The starting design is a nanobody (VHH) set against a (2Fe-2S) ferredoxin domain-containing protein from Paenibacillus.

Target: MGKKSKSEERMESLRHHILICQGSSCSEHDSGEVLEAMRKSVKKEGLDEHVRITETGCMLRCSQSPTVVVYPEGVWYQNMTREAAKRLVKEHLIQGNILAAKAQYRYAEGKFHSCKLPKAKKPE

Starting nanobody: EVQLVESGGGLVQPGGSLRLSCAASGYTFSEYRVGWYRQAPGKGREFVAAILSSGKAFYADSVKGRFTISRDNSKNTVYLQMNSLRAEDTAVYYCAASEFSNPLDRYWGQGTQVTVSS

Modelled complex:
Amino acid sequence: MGKKSKSEERMESLRHHILICQGSSCSEHDSGEVLEAMRKSVKKEGLDEHVRITETGCMLRCSQSPTVVVYPEGVWYQNMTREAAKRLVKEHLIQGNILAAKAQYRYAEGKFHSCKLPKAKKPE
Amino acid sequence: EVQLVESGGGLVQPGGSLRLSCAASGYTFSEYRVGWYRQAPGKGREFVAAILSSGKAFYADSVKGRFTISRDNSKNTVYLQMNSLRAEDTAVYYCAASEFSNPLDRYWGQGTQVTVSS
């Protein structure tokens, strides 16, 4: 019997894992609203088969709550809001553009790098 | 590893249509998402449309209903059909490809100019 289980099929179709802090500090800053908006946006865009959202406990970024992390890229977002959750799905996942104002760290070349870039973008 | 070549740009009057092509050479699109982006003079590059390997498509609000993205995996080519063109659509159009799991790291084409003027 070579039939794959639903659990195996879901894992093999997965492309992103989003972690949303629900620790006490993040919960005090409406991380539940961030979670709700993220789930709603992923479903609205038809990405729910490719994106897994997991609630976590404290991720030790209390001063930067609510924290949202996107893997496999390893982007750590700070101070997330309901609206930023919607933008993360549209801009990061769909358009391929990091949310620069919310990004704190990104994993690359074996370590995490600060996302505070020295160059300023030209105004538009 | 991936080389992308855009074609199909040109000069067109408002209300007109153009069809852009993005062809990959030496590679298959089986795992790649492909997007179209555009950059007008003095402005940042903005998202226009994207299509997953499955054929699922996404559009910027400014082009919904006017532009259609499609793909032909047998030819490793993605198309952007642009209808009801406006002066505001004038830009250099770029295609870019990435794995969906890594959307921030894209391979870019050289761009093709689209000019909409009367």

Every structure here, and every gain, loss or lack of change, is a computational estimate rather than a measurement. Numbering is sequential along each chain, not by an antibody scheme.

The binder's CDR3 spreads across the site, with Phe100 against target Arg15, His16, Leu47 and His50, and Leu104 against a patch including target Glu73, His92 and Ile98. Binder Arg33 (CDR1) and Phe58 (CDR2) meet the end of a target helix at Ile94, while framework Tyr37 and Phe47 meet neighbouring Gln95. Each variant is compared with the reference, the best design so far, initially this one.

Problem: What does F58N/P103H/R106N do?

Solution: It is predicted to bind worse. In the reference, Phe58 covers target Glu45, Leu47 and Ile94, and CDR3's Pro103 touches target His16. Binder Arg106, also in CDR3, hydrogen-bonds to target Gln95, Gly96 and Asn97. The variant has no reliable pose; the asparagines may be too short to preserve these contacts.

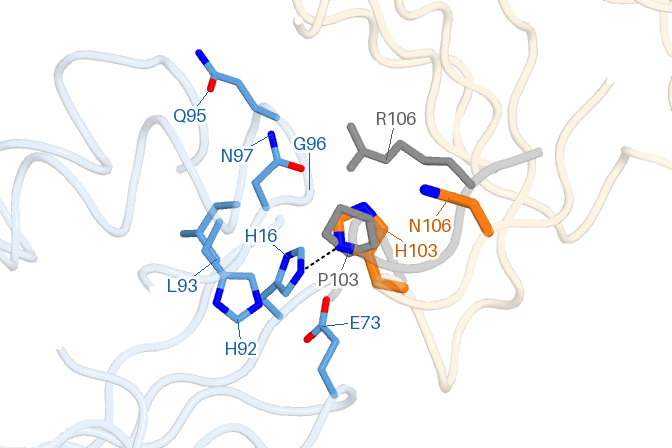
P103H/R106N near target His16, Gln95 and Asn97, with old side chains gray, new ones orange and target residues blue. The close-ups each come from a single predicted structure, whose polar contacts are dashed; the discussion ignores those that don't recur across predictions.

Problem: How does F58V/P103A fare?

Solution: Predicted binding is weaker, and its placement is uncertain. Valine offers less surface to target Leu47 and Ile94, while alanine may loosen CDR3 beside target His16.

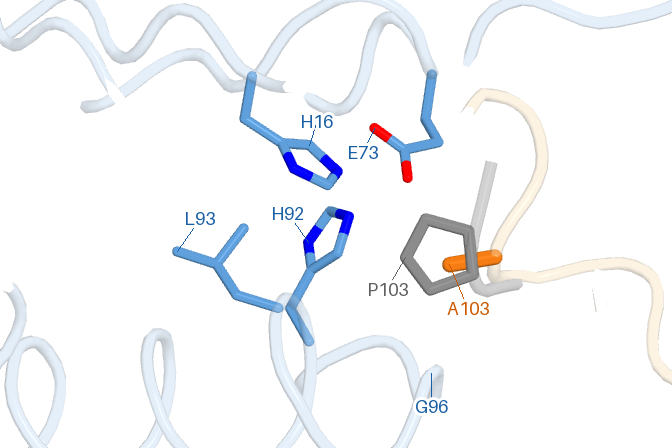
P103A near target His16, Glu73 and His92.

Problem: What follows from L104I/D105Y in CDR3?

Solution: It is expected to reduce affinity, with no dependable pose emerging. Isoleucine branches closer to the backbone and may fit Leu104's patch poorly. Tyrosine cannot keep Asp105's salt bridge to target Arg106.

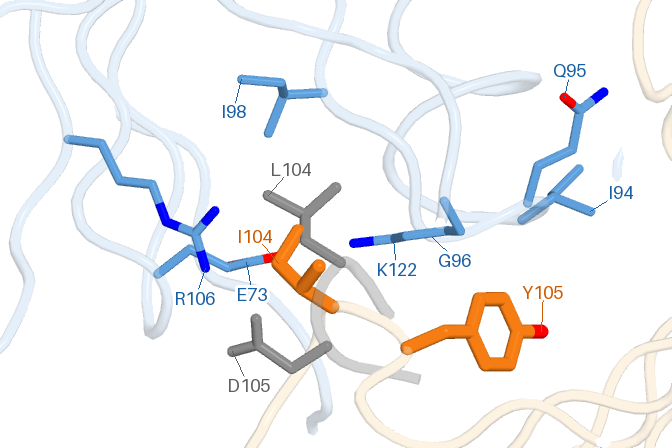
L104I/D105Y near target Glu73, Ile98 and Arg106.

Problem: What about F100I/S101A in CDR3?

Solution: Predicted binding is essentially unchanged, so the reference stays. Ile100 keeps none of Phe100's contacts steadily, and position 101 moves from target Arg15 to graze Pro72. New contacts may compensate: binder Glu31 makes a backbone hydrogen bond to target Arg15, Asn102 meets target Glu73, and Pro103 shifts from target His16 to Pro72.

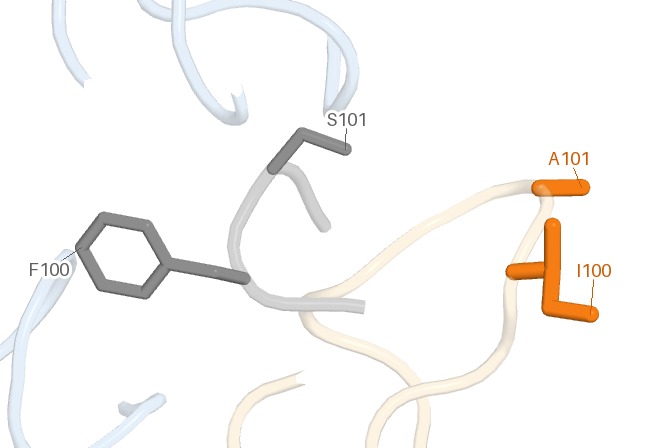
F100I/S101A with the old binder laid onto the new pose and no target residue close enough to draw.

Problem: What is the effect of L52M/F58Y/N102R?

Solution: It is predicted to boost binding greatly and becomes the reference. In CDR2, Leu52 only brushed target Leu47, whereas Met52 rests against Ile94. Tyr58 keeps the ring on target Glu45 and Ile94 and adds a hydrogen bond to the Glu45 backbone. In CDR3, Arg102 lies against target Glu73, which Asn102 hardly reached, a plausible match of charges. Pro103 and the Leu104 backbone also engage that glutamate, though binder Asp105 now brings a like charge near it. No mutation can be credited alone.

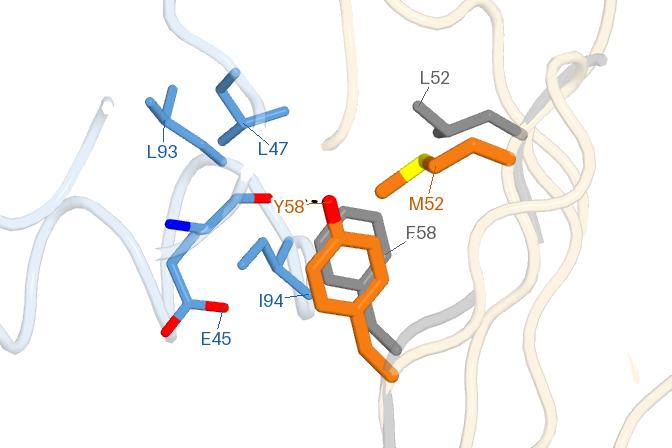
F58Y/L52M near target Glu45, Leu47 and Ile94.

Problem: How does R33N/A50H/P103S compare?

Solution: It is expected to be a much weaker binder, and its pose is unresolved. Asparagine may fall short of Arg33's hydrogen bond to the target Ile94 backbone, and histidine may crowd CDR2 where Ala50 skimmed that residue. Serine removes the proline ring nestled among target His16, Glu73, His92 and Leu93.

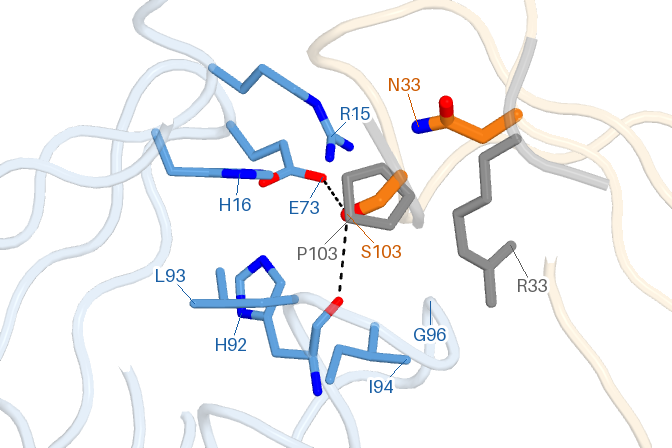
P103S/R33N near target His16, His92 and Ile94.

Problem: What does Y58L/R102K/D105Y change?

Solution: Predicted binding is far weaker, with no trustworthy placement. Lysine keeps the positive charge that faced target Glu73, but Leu58 cannot hydrogen-bond through its side chain to target Glu45, and Tyr105 gives up the salt bridge.

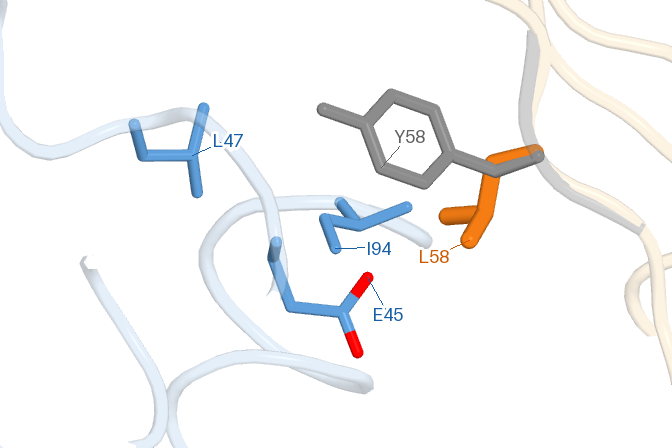
Y58L laid onto the earlier design's pose, near target Glu45, Leu47 and Ile94.

Problem: Where does R33D/S101L lead?

Solution: It is predicted to diminish binding sharply, and the model settles on no clear pose. A short, acidic aspartate probably suits the carbonyl-rich helix end at target Ile94 poorly. Leucine may be too bulky where Ser101 met target Arg15 and Pro72.

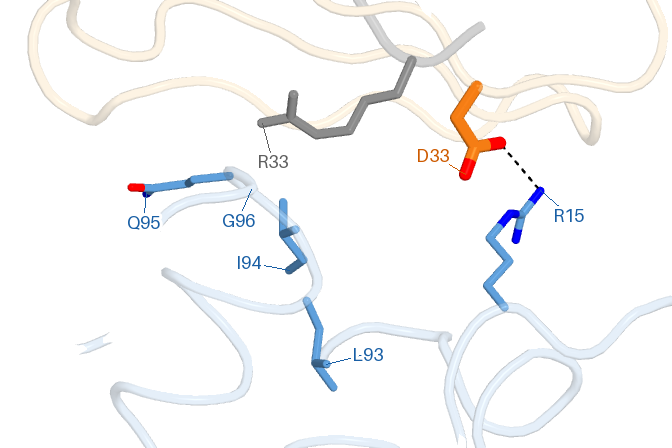
R33D near target Leu93, Ile94 and Gln95.

Problem: How does K56F/S101N/P103T perform?

Solution: It is predicted to bind worse. CDR2's position 56 still only grazes target Glu45. Asn101 keeps serine's contacts and gains a backbone hydrogen bond to target His16, while Phe100 loses its own. Thr103 replaces proline's packing with hydrogen bonds to target Glu73 and the His92 backbone, which may not repay the lost fit and rigidity.

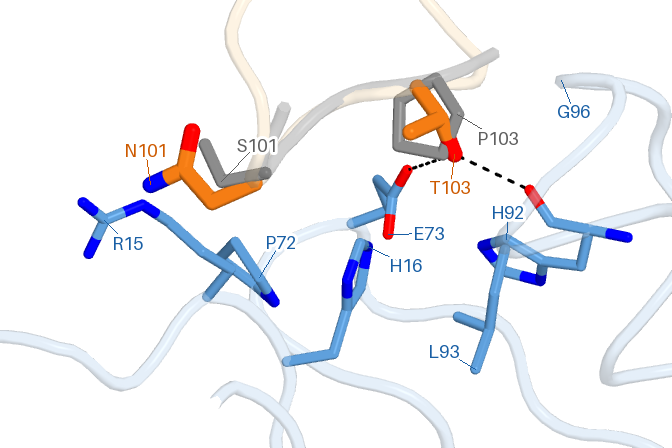
P103T/S101N near target His16, Glu73 and His92.

Problem: What happens with Y58S/R102M?

Solution: It is expected to reduce affinity. Ser58 leaves target Glu45 and Ile94 to hydrogen-bond with Gln95. Met102 touches target Pro72 and Glu73 but carries no charge. Binder Lys56 gains a salt bridge to target Glu45 as Asp105 loses its bridge to target Arg106. The new contacts apparently do not cover the losses.

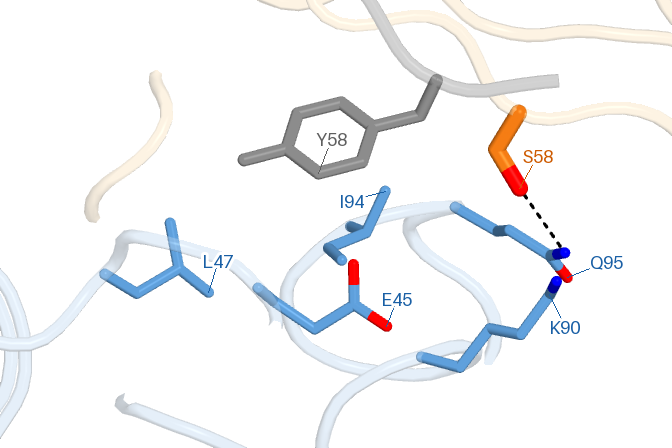
Y58S near target Glu45, Ile94 and Gln95.

Problem: What does R33M/A50V bring?

Solution: It is expected to enhance affinity, and this variant becomes the reference. Met33 exchanges arginine's backbone hydrogen bond for packing against target Ile94, while Val50, like alanine, only skims it. Binder Phe100 also settles against target His16 and Leu93. A long nonpolar side chain plausibly suits the isoleucine, though the two mutations are not tested separately.

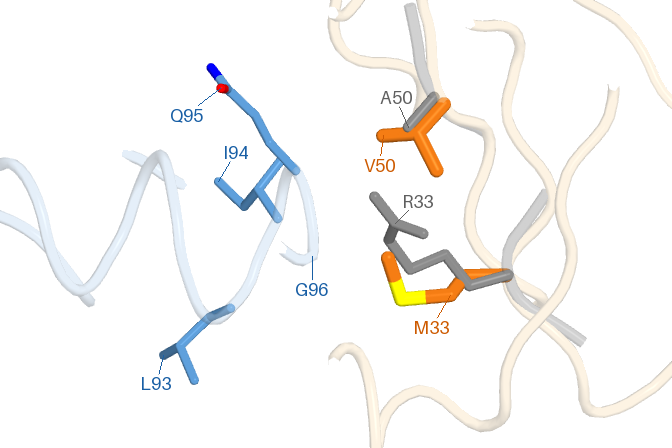
R33M/A50V near target Leu93, Ile94 and Gln95.

Problem: How does M52L/F100Y measure up?

Solution: It is predicted to bind far worse and lacks a convincing pose. Leucine may miss target Ile94, as it did at the start. Tyrosine's hydroxyl may fit poorly in Phe100's niche by target Leu47, His50 and Leu93.

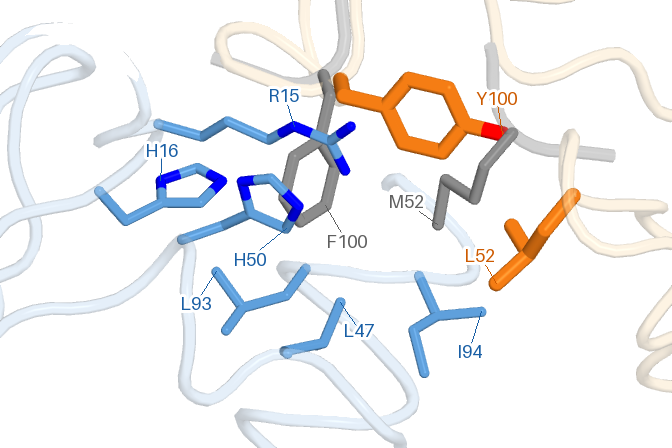
F100Y/M52L near target Leu47, His50 and Ile94.

Problem: What comes of Y58L/L104F/R106L?

Solution: Predicted binding is much weaker, and its position on the target is unclear. The leucines cannot supply the side-chain hydrogen bonds of binder Tyr58 and Arg106, and phenylalanine may overfill Leu104's place by target His92 and Ile98.

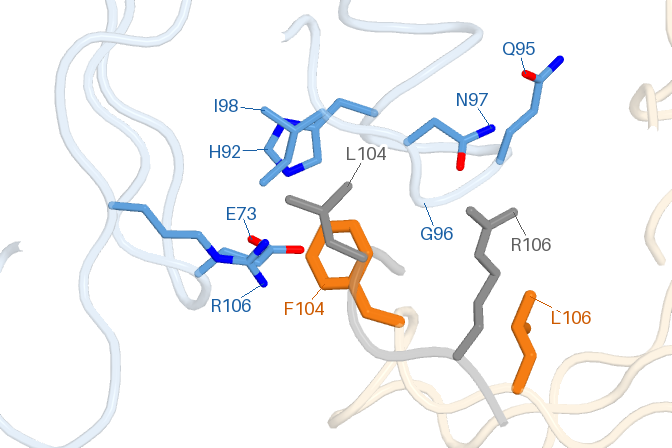
L104F/R106L near target His92, Asn97 and Ile98.

Problem: What is the result of V50I/M52E/Y58E in CDR2?

Solution: It is expected to be a far weaker binder. Ile50 still only brushes target Ile94, and Glu52 leaves that residue for a salt bridge with target Arg15. Glu58 still touches Ile94 but trades its hydrogen bond for a like-charge encounter with target Glu45. Binder Phe100 loses packing with target His16, Leu47 and Leu93. Repulsion and lost packing probably outweigh the salt bridge.

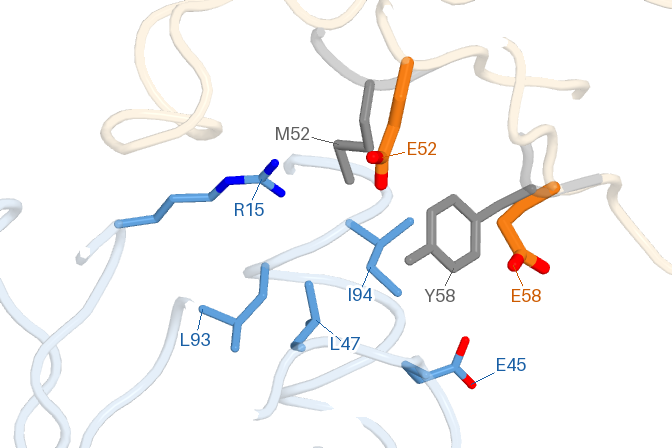
Y58E/M52E near target Arg15, Glu45 and Ile94.

Problem: How does P103E/D105S turn out?

Solution: It is predicted to diminish binding greatly, leaving no reliable pose. Glutamate would put a negative charge where proline touched target Glu73. Serine removes a like charge near that residue, but also the salt bridge to target Arg106.

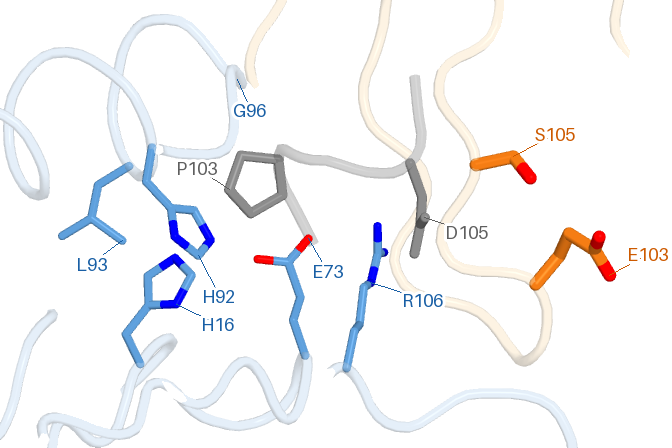
P103E/D105S laid onto the earlier design's pose, near target Glu73, His92 and Arg106.

Problem: What does Y58A/D105E/R106V do?

Solution: It is predicted to bind much worse, with its placement in doubt. Glu105 keeps the negative charge, but alanine removes the ring against target Glu45 and Ile94, and valine cannot replace arginine's hydrogen bonds to target Gln95, Gly96 and Asn97.

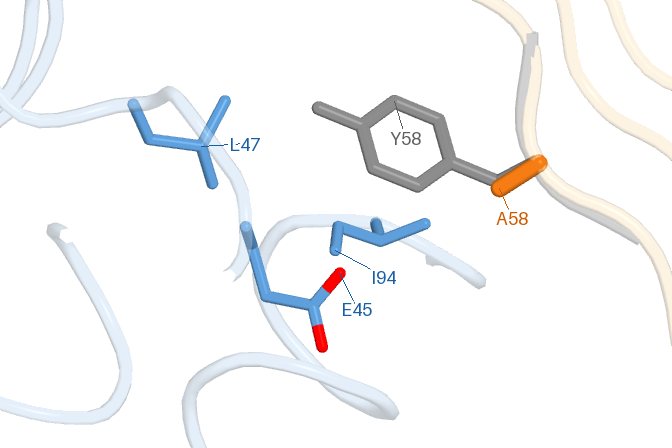
Y58A laid onto the earlier design's pose, near target Glu45, Leu47 and Ile94.

The best design overall carries R33M/A50V/L52M/F58Y/N102R. It is predicted to bind far better than the start, with moderate confidence in its modelled interface.

Final nanobody: EVQLVESGGGLVQPGGSLRLSCAASGYTFSEYMVGWYRQAPGKGREFVAVIMSSGKAYYADSVKGRFTISRDNSKNTVYLQMNSLRAEDTAVYYCAASEFSRPLDRYWGQGTQVTVSS

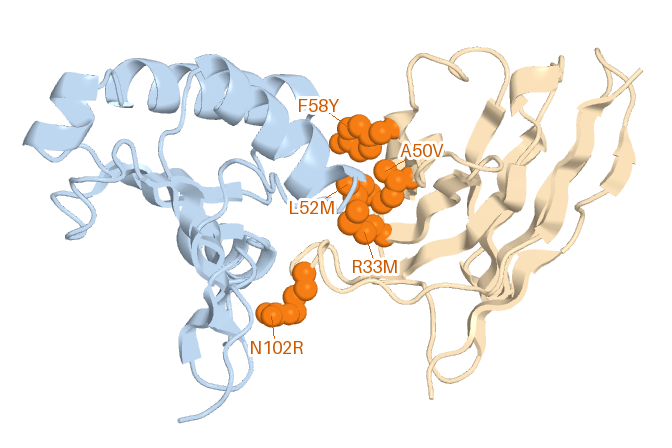
The whole final complex, with the target pale blue, the binder pale orange and side chains that differ from the start as orange spheres.

The predictions favor nonpolar cover for target Ile94, from binder Met33 and Met52, and an aromatic ring at 58, preferably a tyrosine that hydrogen-bonds to the target Glu45 backbone. Framework Tyr37 and Phe47 hold target Gln95.

In CDR3, they favor Arg102 beside target Glu73, a rigid Pro103, and Leu104 against target His92 and Ile98. Binder Asp105 pairs with target Arg106, and binder Arg106 hydrogen-bonds to the stretch from target Gln95 to Asn97. Phe100 contacts a broad patch, although one variant replaces it without a predicted penalty.

The predictions argue against short polar residues at 33, non-aromatic residues at 58, replacing Pro103, added acids near target Glu45 or Glu73, and trading packing for polar contacts. Because every variant combines mutations, these preferences are inferences about individual positions.